Scientist: The target is an ArsD family arsenic metallochaperone from Romboutsia, possibly just one domain of it, and the site combines helices with loops. The binder is a 79-residue minibinder.

Target: MKKMKIFESAECTVEQTPGAKKDLELMRVHIILSTLRSNGIDVERYNIVYDKSPFIENKKVYMILEDDGIESLPIIVIDDEVVMVGRYPSRGEFAKLLGISKNILINKQNNGILRYLDM

Starting binder: SYIDGYDFKEVIYKGKPVLVLHIVNLELKVLRIYVIDENQEIYMDIPVKSEKPDAKKVKVSADNKVVIIEYEGKEWILR

Structure prediction before any mutation:
Amino acid sequence: MKKMKIFESAECTVEQTPGAKKDLELMRVHIILSTLRSNGIDVERYNIVYDKSPFIENKKVYMILEDDGIESLPIIVIDDEVVMVGRYPSRGEFAKLLGISKNILINKQNNGILRYLDM
Amino acid sequence: SYIDGYDFKEVIYKGKPVLVLHIVNLELKVLRIYVIDENQEIYMDIPVKSEKPDAKKVKVSADNKVVIIEYEGKEWILR
Repeated sequence: MKKMKIFESAECTVEQTPGAKKDLELMRVHIILSTLRSNGIDVERYNIVYDKSPFIENKKVYMILEDDGIESLPIIVIDDEVVMVGRYPSRGEFAKLLGISKNILINKQNNGILRYLDM
Repeated sequence: SYIDGYDFKEVIYKGKPVLVLHIVNLELKVLRIYVIDENQEIYMDIPVKSEKPDAKKVKVSADNKVVIIEYEGKEWILR
């Protein structure tokens, strides 16, 4: 099973209340990751404010941040390979990157909400 | 944690299907209510006083004029 890690900016913390569009993006990601967890697929998330060690220990992530700054977050890593920089994957991209069926990401509880959050 | 619980309901508001999404944030002590359709994403924050707020206890109804939100015995109206 491939291991996905998401390196995220401080904007994902309660001390910084995001605007509506960022809120909805983070909610979409939350729902997708919760669905993955219920299917036995855990994705690690690291916040630059609270989880500093992973950002330093991953040399590829560290260099991207040093070169391009905080705007390069989120950074998506699979098995130590950087696969996406500067945005979260779409529902289809999550499936492709993890090597799973898109059908795993859709269930009765989330289909209605994901239809709206992907708009 | 940003999201401590959520629920949602699709309703017909002003002749269009919209999503009403309600999210509990315990650290900010609010229930955030979004109304989302293809053209807009608006929200309001409702202070919560309960020690155990529950997004699933939000009641939502709508018609051609308003969305009505009920929580903890109180009512809010979006026009």

What are we going on?

Colleague: All structures and effects on binding come from a prediction model, not from laboratory measurements. Each step makes substitutions in the parent, the best binder so far, and is compared with it. The starting design has no reliable pose, so its contacts are unknown.

Scientist: What does E10W do in the binder's first strand?

Colleague: The predicted effect is negative. Trading an acid for a large aromatic leaves the pose uncertain, so no contact explains it.

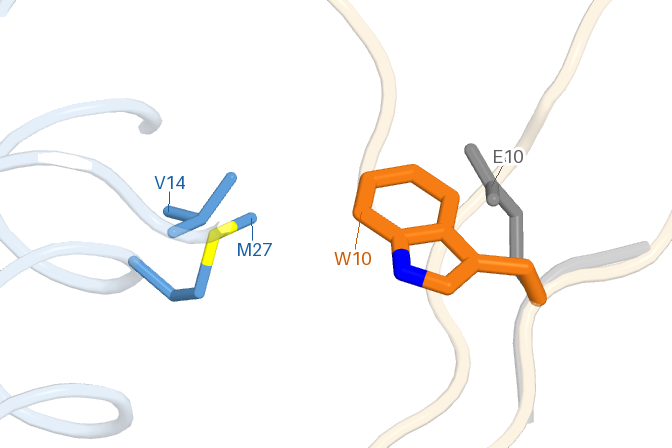
E10W near target V14 and M27, with the old side chain gray, the new one orange and target residues blue. In every panel, a dashed line is a polar contact in that particular model; the text goes by what most predictions agree on, which may be fewer bonds.

Scientist: And L19F, in the second strand?

Colleague: The modelled interaction gets weaker, and the bulkier hydrophobe brings no dependable pose.

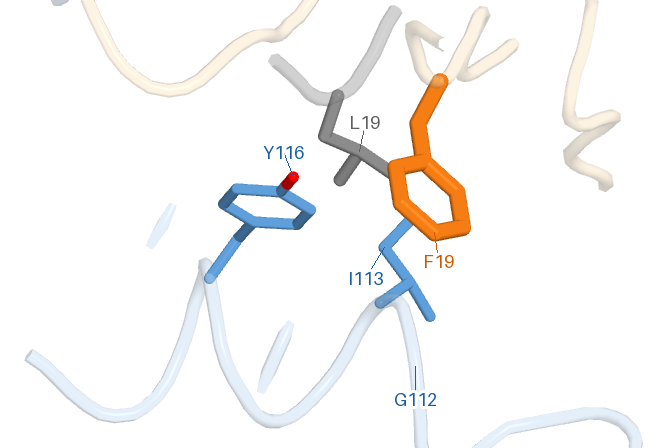
L19F with target G112, I113 and Y116.

Scientist: L21K puts a charge on that same strand.

Colleague: Its predicted effect is negative too, with the binder's placement still unresolved.

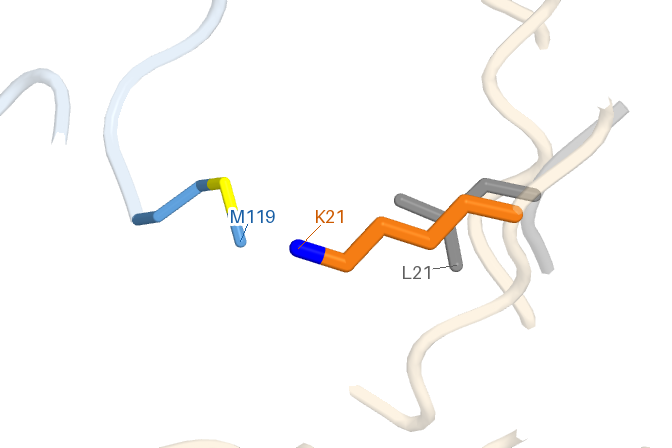
L21K with target M119.

Scientist: What about P17F, L19A and L21I in that strand, with E41L in a loop?

Colleague: Together they weaken the modelled interaction. Without a trustworthy pose, I can't say why.

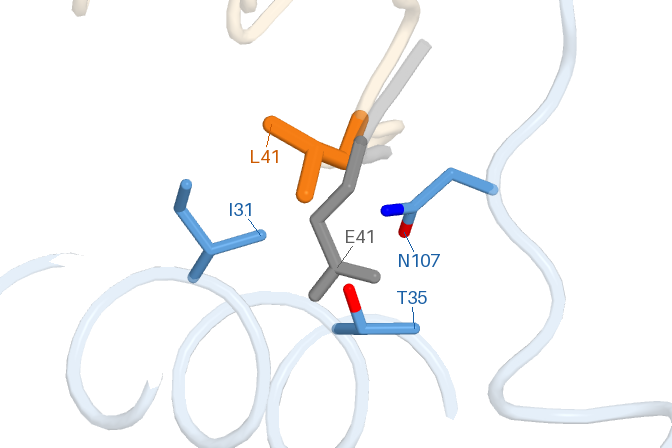
E41L with target I31, T35 and N107.

Scientist: And D45V, in the fourth strand?

Colleague: The modelled interaction gets much stronger, and this becomes the parent. A well-defined pose appears, although V45 only grazes target A20. Valine suits a strand, and removing a charge may help this face settle against the target's hydrophobic helices, but so faint a contact can't explain the whole gain.

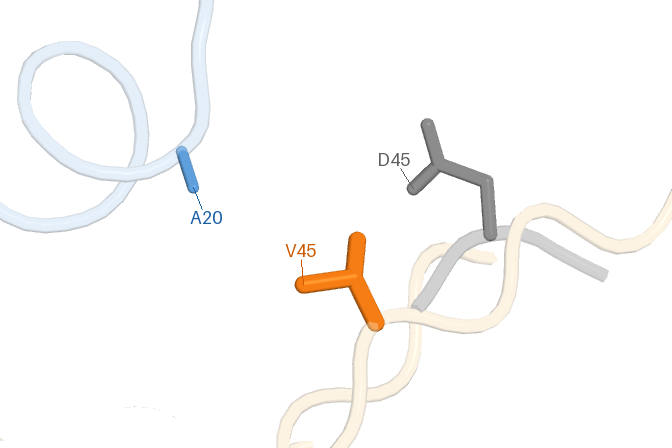
D45V with target A20.

Scientist: Take Y6R, F8L, E10G and E38D. What do the old residues touch?

Colleague: Binder Y6 lies against target M27, H30, I31 and I113, and binder F8 against I113. Both glutamates form salt bridges with target R115 and rest on Y116, to which E10 also hydrogen-bonds. The predicted effect is strongly negative, and the pose becomes uncertain. Losing aromatic packing and acidic reach together probably costs too much, though their shares can't be separated.

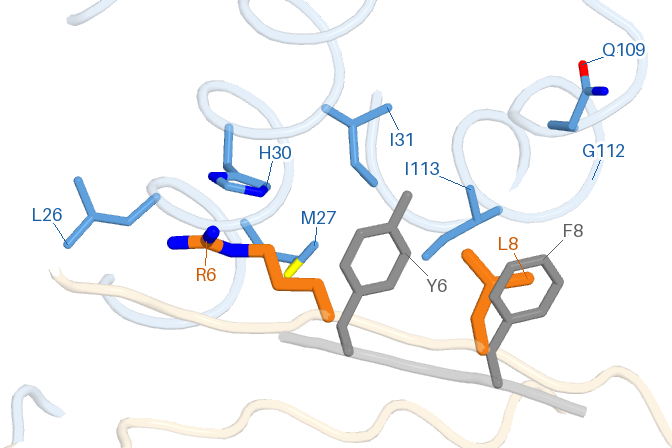
Y6R and F8L with target M27, H30, I31 and I113.

Scientist: S61E changes a fifth-strand serine with no lasting target contact.

Colleague: The modelled interaction is essentially unchanged, so the parent stays. The glutamate finds no steady partner either.

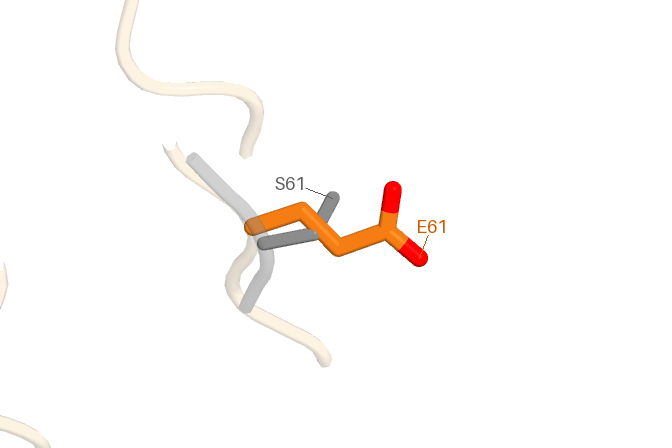
S61E, with no target residue close enough to draw.

Scientist: What about E27W, L28N, Q40G and V66T, all in loops?

Colleague: Binder E27 brushes target V14 and Y50, and L28 sits against target C12, T13 and V14. Binder Q40 hydrogen-bonds to the backbone of target Y116 and L117 and leans on M119, while V66 has no steady contact. The predicted effect is positive, and all four substitutions join D45V in the parent.

W27 now lies against target V14 and E15, N28 hydrogen-bonds to target T17, and binder N25 gains a hydrogen bond to the V14 backbone. G40 only skims target M119, and T66 remains uninvolved. A broad ring plus polar anchors plausibly holds this target loop better, but no substitution is isolated.

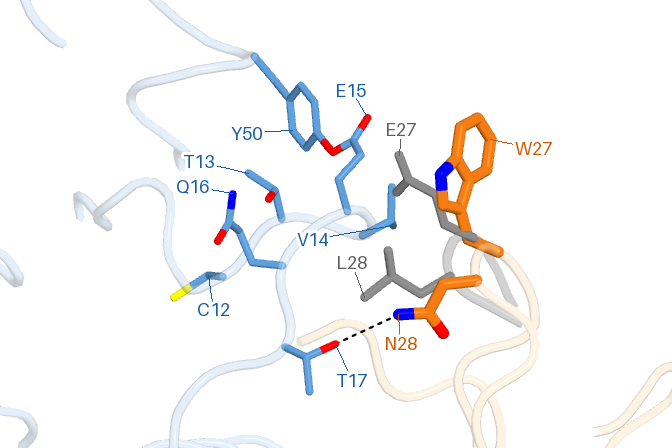
L28N and E27W with target C12, T13, V14, E15 and T17.

Scientist: How about S1K, I3F, L19Y and Y34G?

Colleague: Binder S1 has no stable contact, I3 meets target M27 and H30, and L19 meets target I113 and Y116. Binder Y34 covers target A20, D23 and L24, hydrogen-bonding to D23. The modelled interaction gets weaker.

The pose shifts: F3 meets target L26 and M27, while Y19 moves to target R28 and I31 and hydrogen-bonds to R91. Binder Y6 and F8 leave target I113, and binder E10 loses its salt bridge. The new contacts apparently don't repay those losses.

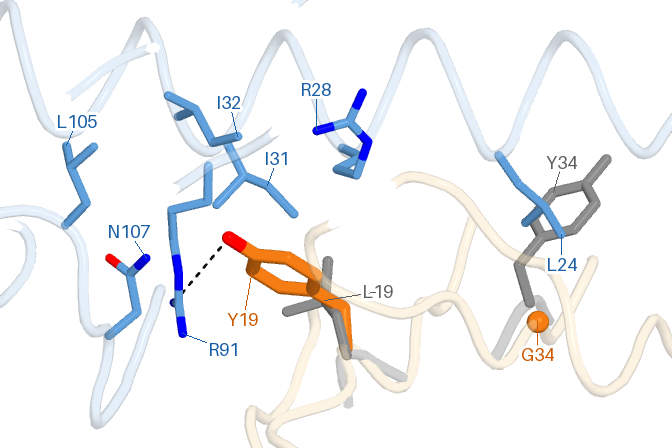
L19Y and Y34G with target L24, R28, I31 and R91.

Scientist: P17I replaces a proline that just grazes target Y116.

Colleague: The predicted effect is sharply negative. Isoleucine grazes Y116 too, while binder Y6 gains target I31 and binder N28 loses its bond to target T17. Proline may help shape the backbone, but the contacts don't explain so large a drop.

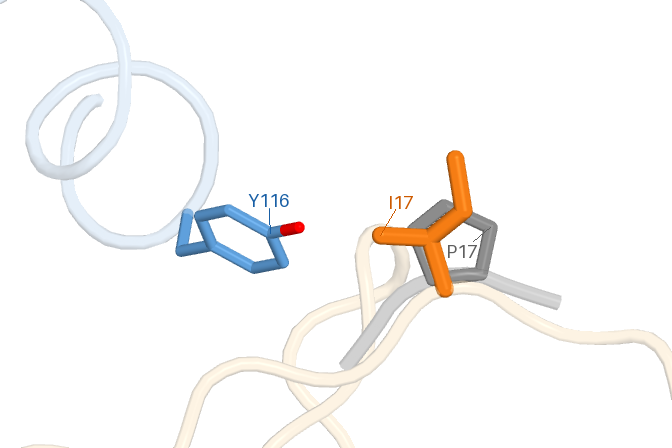
P17I with target Y116.

Scientist: And Y6Q, F8Y, P17V and E38Y?

Colleague: In the parent, binder Y6 and F8 share target I113, with Y6 also on M27. Binder P17 skims target Y116, and E38 rests on it while pairing with target R115. The modelled interaction gets far weaker, and no reliable pose remains. Glutamine offers less hydrophobic surface and tyrosine can't form a salt bridge, though losing the proline could also matter.

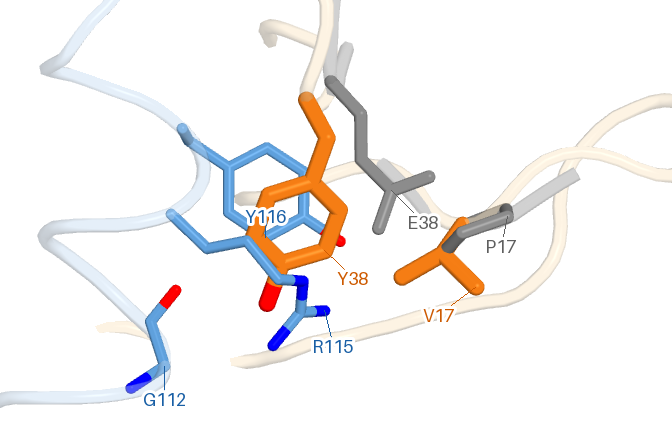
E38Y and P17V with target G112, R115 and Y116.

Scientist: What happens with L19M, R32G, I36L and I42L?

Colleague: Binder L19 contacts target I113 and Y116, R32 forms a salt bridge with target D23, I36 meets target Y116, and I42 meets target L24. The predicted effect is strongly negative.

The three hydrophobic replacements keep their partners, but glycine makes no steady contact. The pose shifts, taking binder Y6 off target I113 and binder N25 and W27 off target V14. The lost salt bridge is a reasonable suspect, though glycine could also loosen the strand.

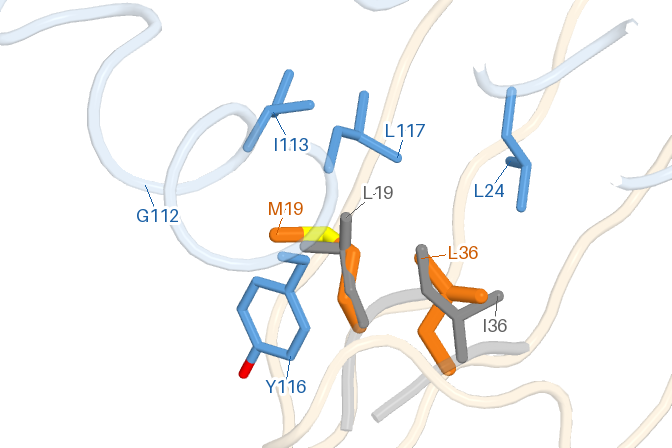
L19M and I36L with target L24, I113, Y116 and L117.

Scientist: I3P alters the loop residue resting on target M27 and H30.

Colleague: That weakens the modelled interaction. Proline keeps both partners, and binder R32 even gains a hydrogen bond to the backbone of target P18. The contacts don't explain the loss; perhaps proline constrains this loop awkwardly.

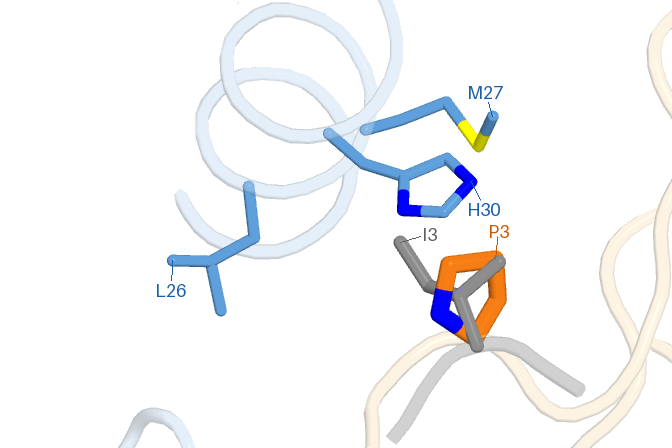
I3P with target L26, M27 and H30.

Scientist: Consider Y6F, R32T, I36M and G40N.

Colleague: Binder Y6 spans target M27 and I113, R32 pairs with target D23, I36 rests on target Y116, and G40 brushes target M119. The modelled interaction becomes much weaker.

F6 keeps only M27, T32 has no steady partner, and binder N25 and N28 lose their hydrogen bonds to the target loop. M36 adds target L24, but that extra packing probably can't replace the polar anchors.

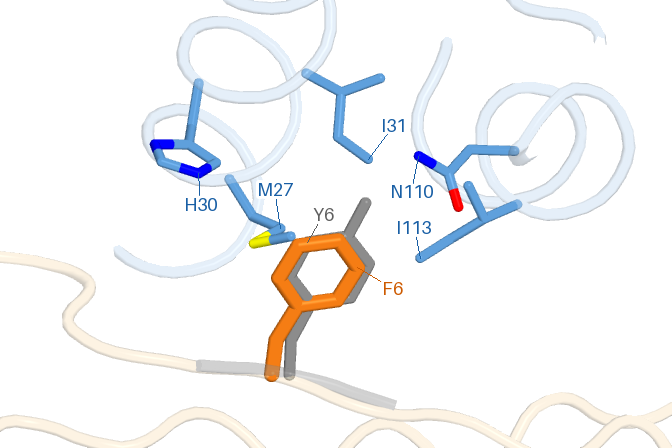
Y6F with target M27, H30, I31 and I113.

Scientist: What about F8Y, N25P, N28D and R32Q?

Colleague: Binder F8 touches target I113, N25 bonds to the backbone of target V14, N28 to target T17, and R32 pairs with target D23. The predicted effect is heavily negative.

Y8 keeps I113, but both hydrogen bonds and the salt bridge go, and binder W27 leaves target V14 and E15. Proline can't donate a hydrogen bond and glutamine has no charge, so a loosened hold on the loop and adjoining helix seems likely.

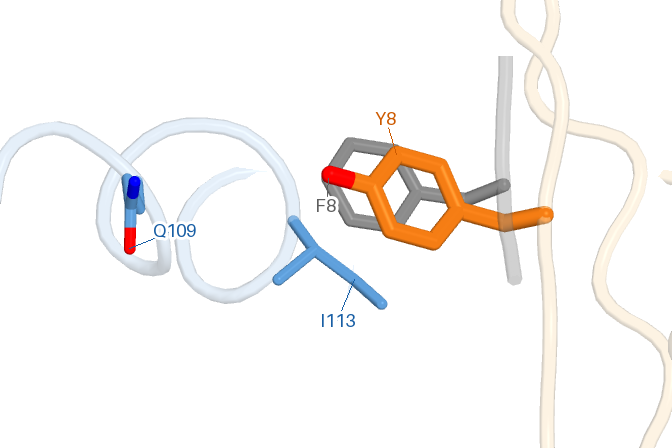
F8Y with target Q109 and I113.

Scientist: And P17V, L21F, Y34L and V45I?

Colleague: Binder P17 lightly touches target Y116, L21 skims target L24, M27, I113 and L117, and V45 skims target A20. Binder Y34 covers target A20, D23 and L24. The modelled interaction weakens greatly, leaving the pose uncertain. Leucine can't make tyrosine's hydrogen bond to D23, and the larger side chains may crowd the interface, but the causes are entangled.

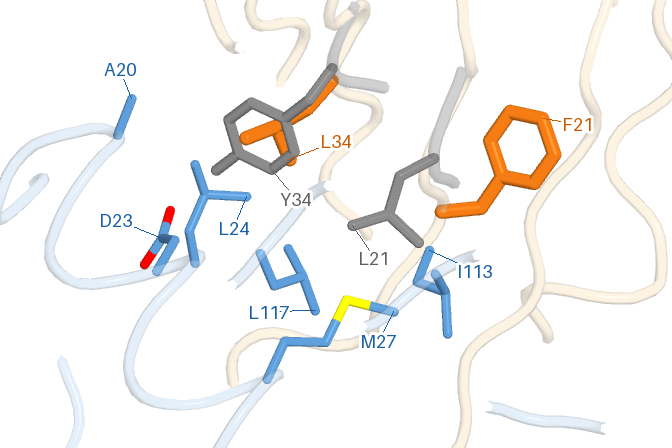
Y34L and L21F with target A20, D23, L24 and M27.

Scientist: What does Y34G do alone, removing that ring from target A20, D23 and L24 along with the hydrogen bond?

Colleague: The predicted effect is strongly negative. Glycine merely brushes target M27 and the pose shifts: binder I3 and Y6 leave M27, and binder N25 loses target V14. This suggests tyrosine helps position the whole binder. The earlier combination containing Y34G suffered less, so its cost seems to depend on context.

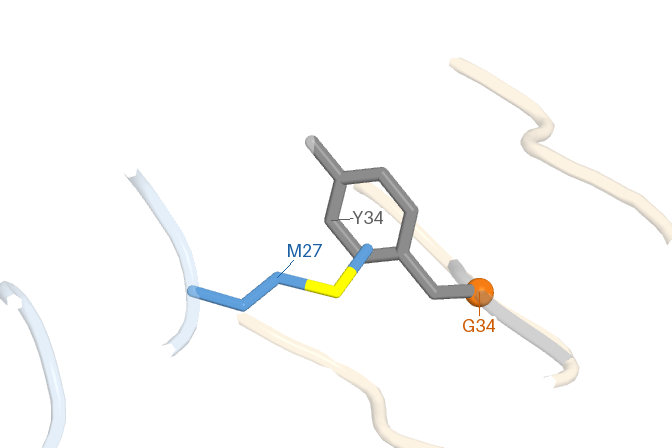
Y34G with target M27.

Scientist: How about S1D, Y2R, Y6R and E10F?

Colleague: Binder S1 has no steady partner, Y2 grazes target T13 and V14, Y6 lies on target M27 and I113, and E10 engages target R115 and Y116. The modelled interaction gets far weaker, with no dependable pose. Putting a charge against hydrophobic residues while removing a salt bridge could account for it.

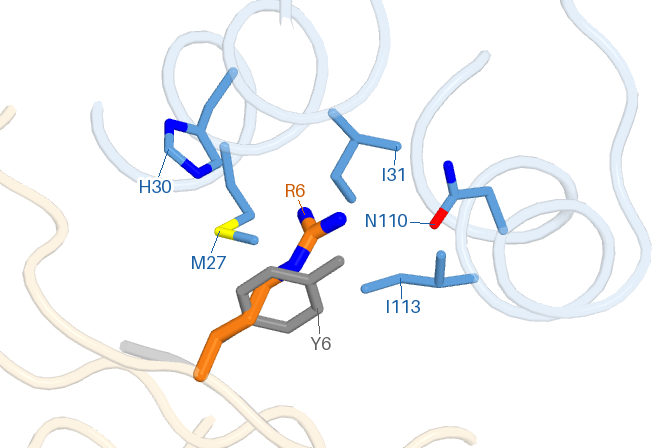
Y6R with target M27, H30, I31 and I113.

Scientist: Which design comes out best overall?

Colleague: The one carrying D45V, E27W, L28N, Q40G and V66T. Its modelled interaction is far stronger than the start's, and its interface is confidently predicted.

Final binder: SYIDGYDFKEVIYKGKPVLVLHIVNLWNKVLRIYVIDENGEIYMVIPVKSEKPDAKKVKVSADNKTVIIEYEGKEWILR

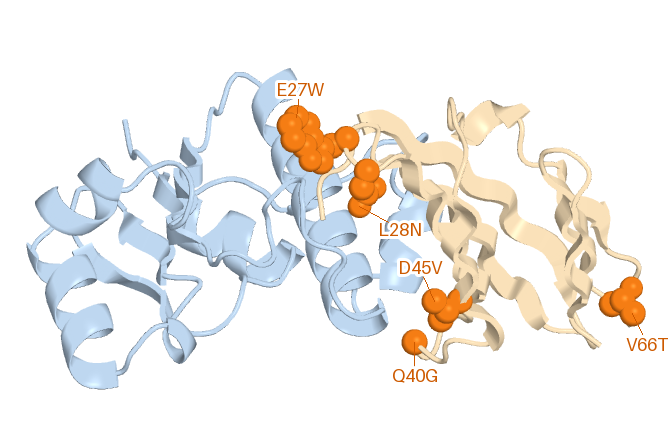
The final complex, with the target pale blue, the binder pale orange and side chains that differ from the start as orange spheres.

Scientist: So what does this target want from a binder?

Colleague: The predictions favor hydrophobic cover for its helices: binder I3, I23 and Y6 on target M27, binder Y6, F8 and L19 on target I113, binder L19 and I36 on target Y116, and binder I42 on target L24. Around that, they favor binder E10 and E38 facing target R115, and binder R32 facing target D23. The target's loop suits a broad ring at binder position 27 and hydrogen-bonding amides at 25 and 28. Many of these preferences rest on contacts and grouped substitutions.

Single substitutions give the clearest support, for binder Y34, P17, I3 and V45. The predictions argue against stripping the ring at 34, replacing the proline at 17, putting proline at 3 or restoring the acid at 45, and, less directly, against removing the salt bridges.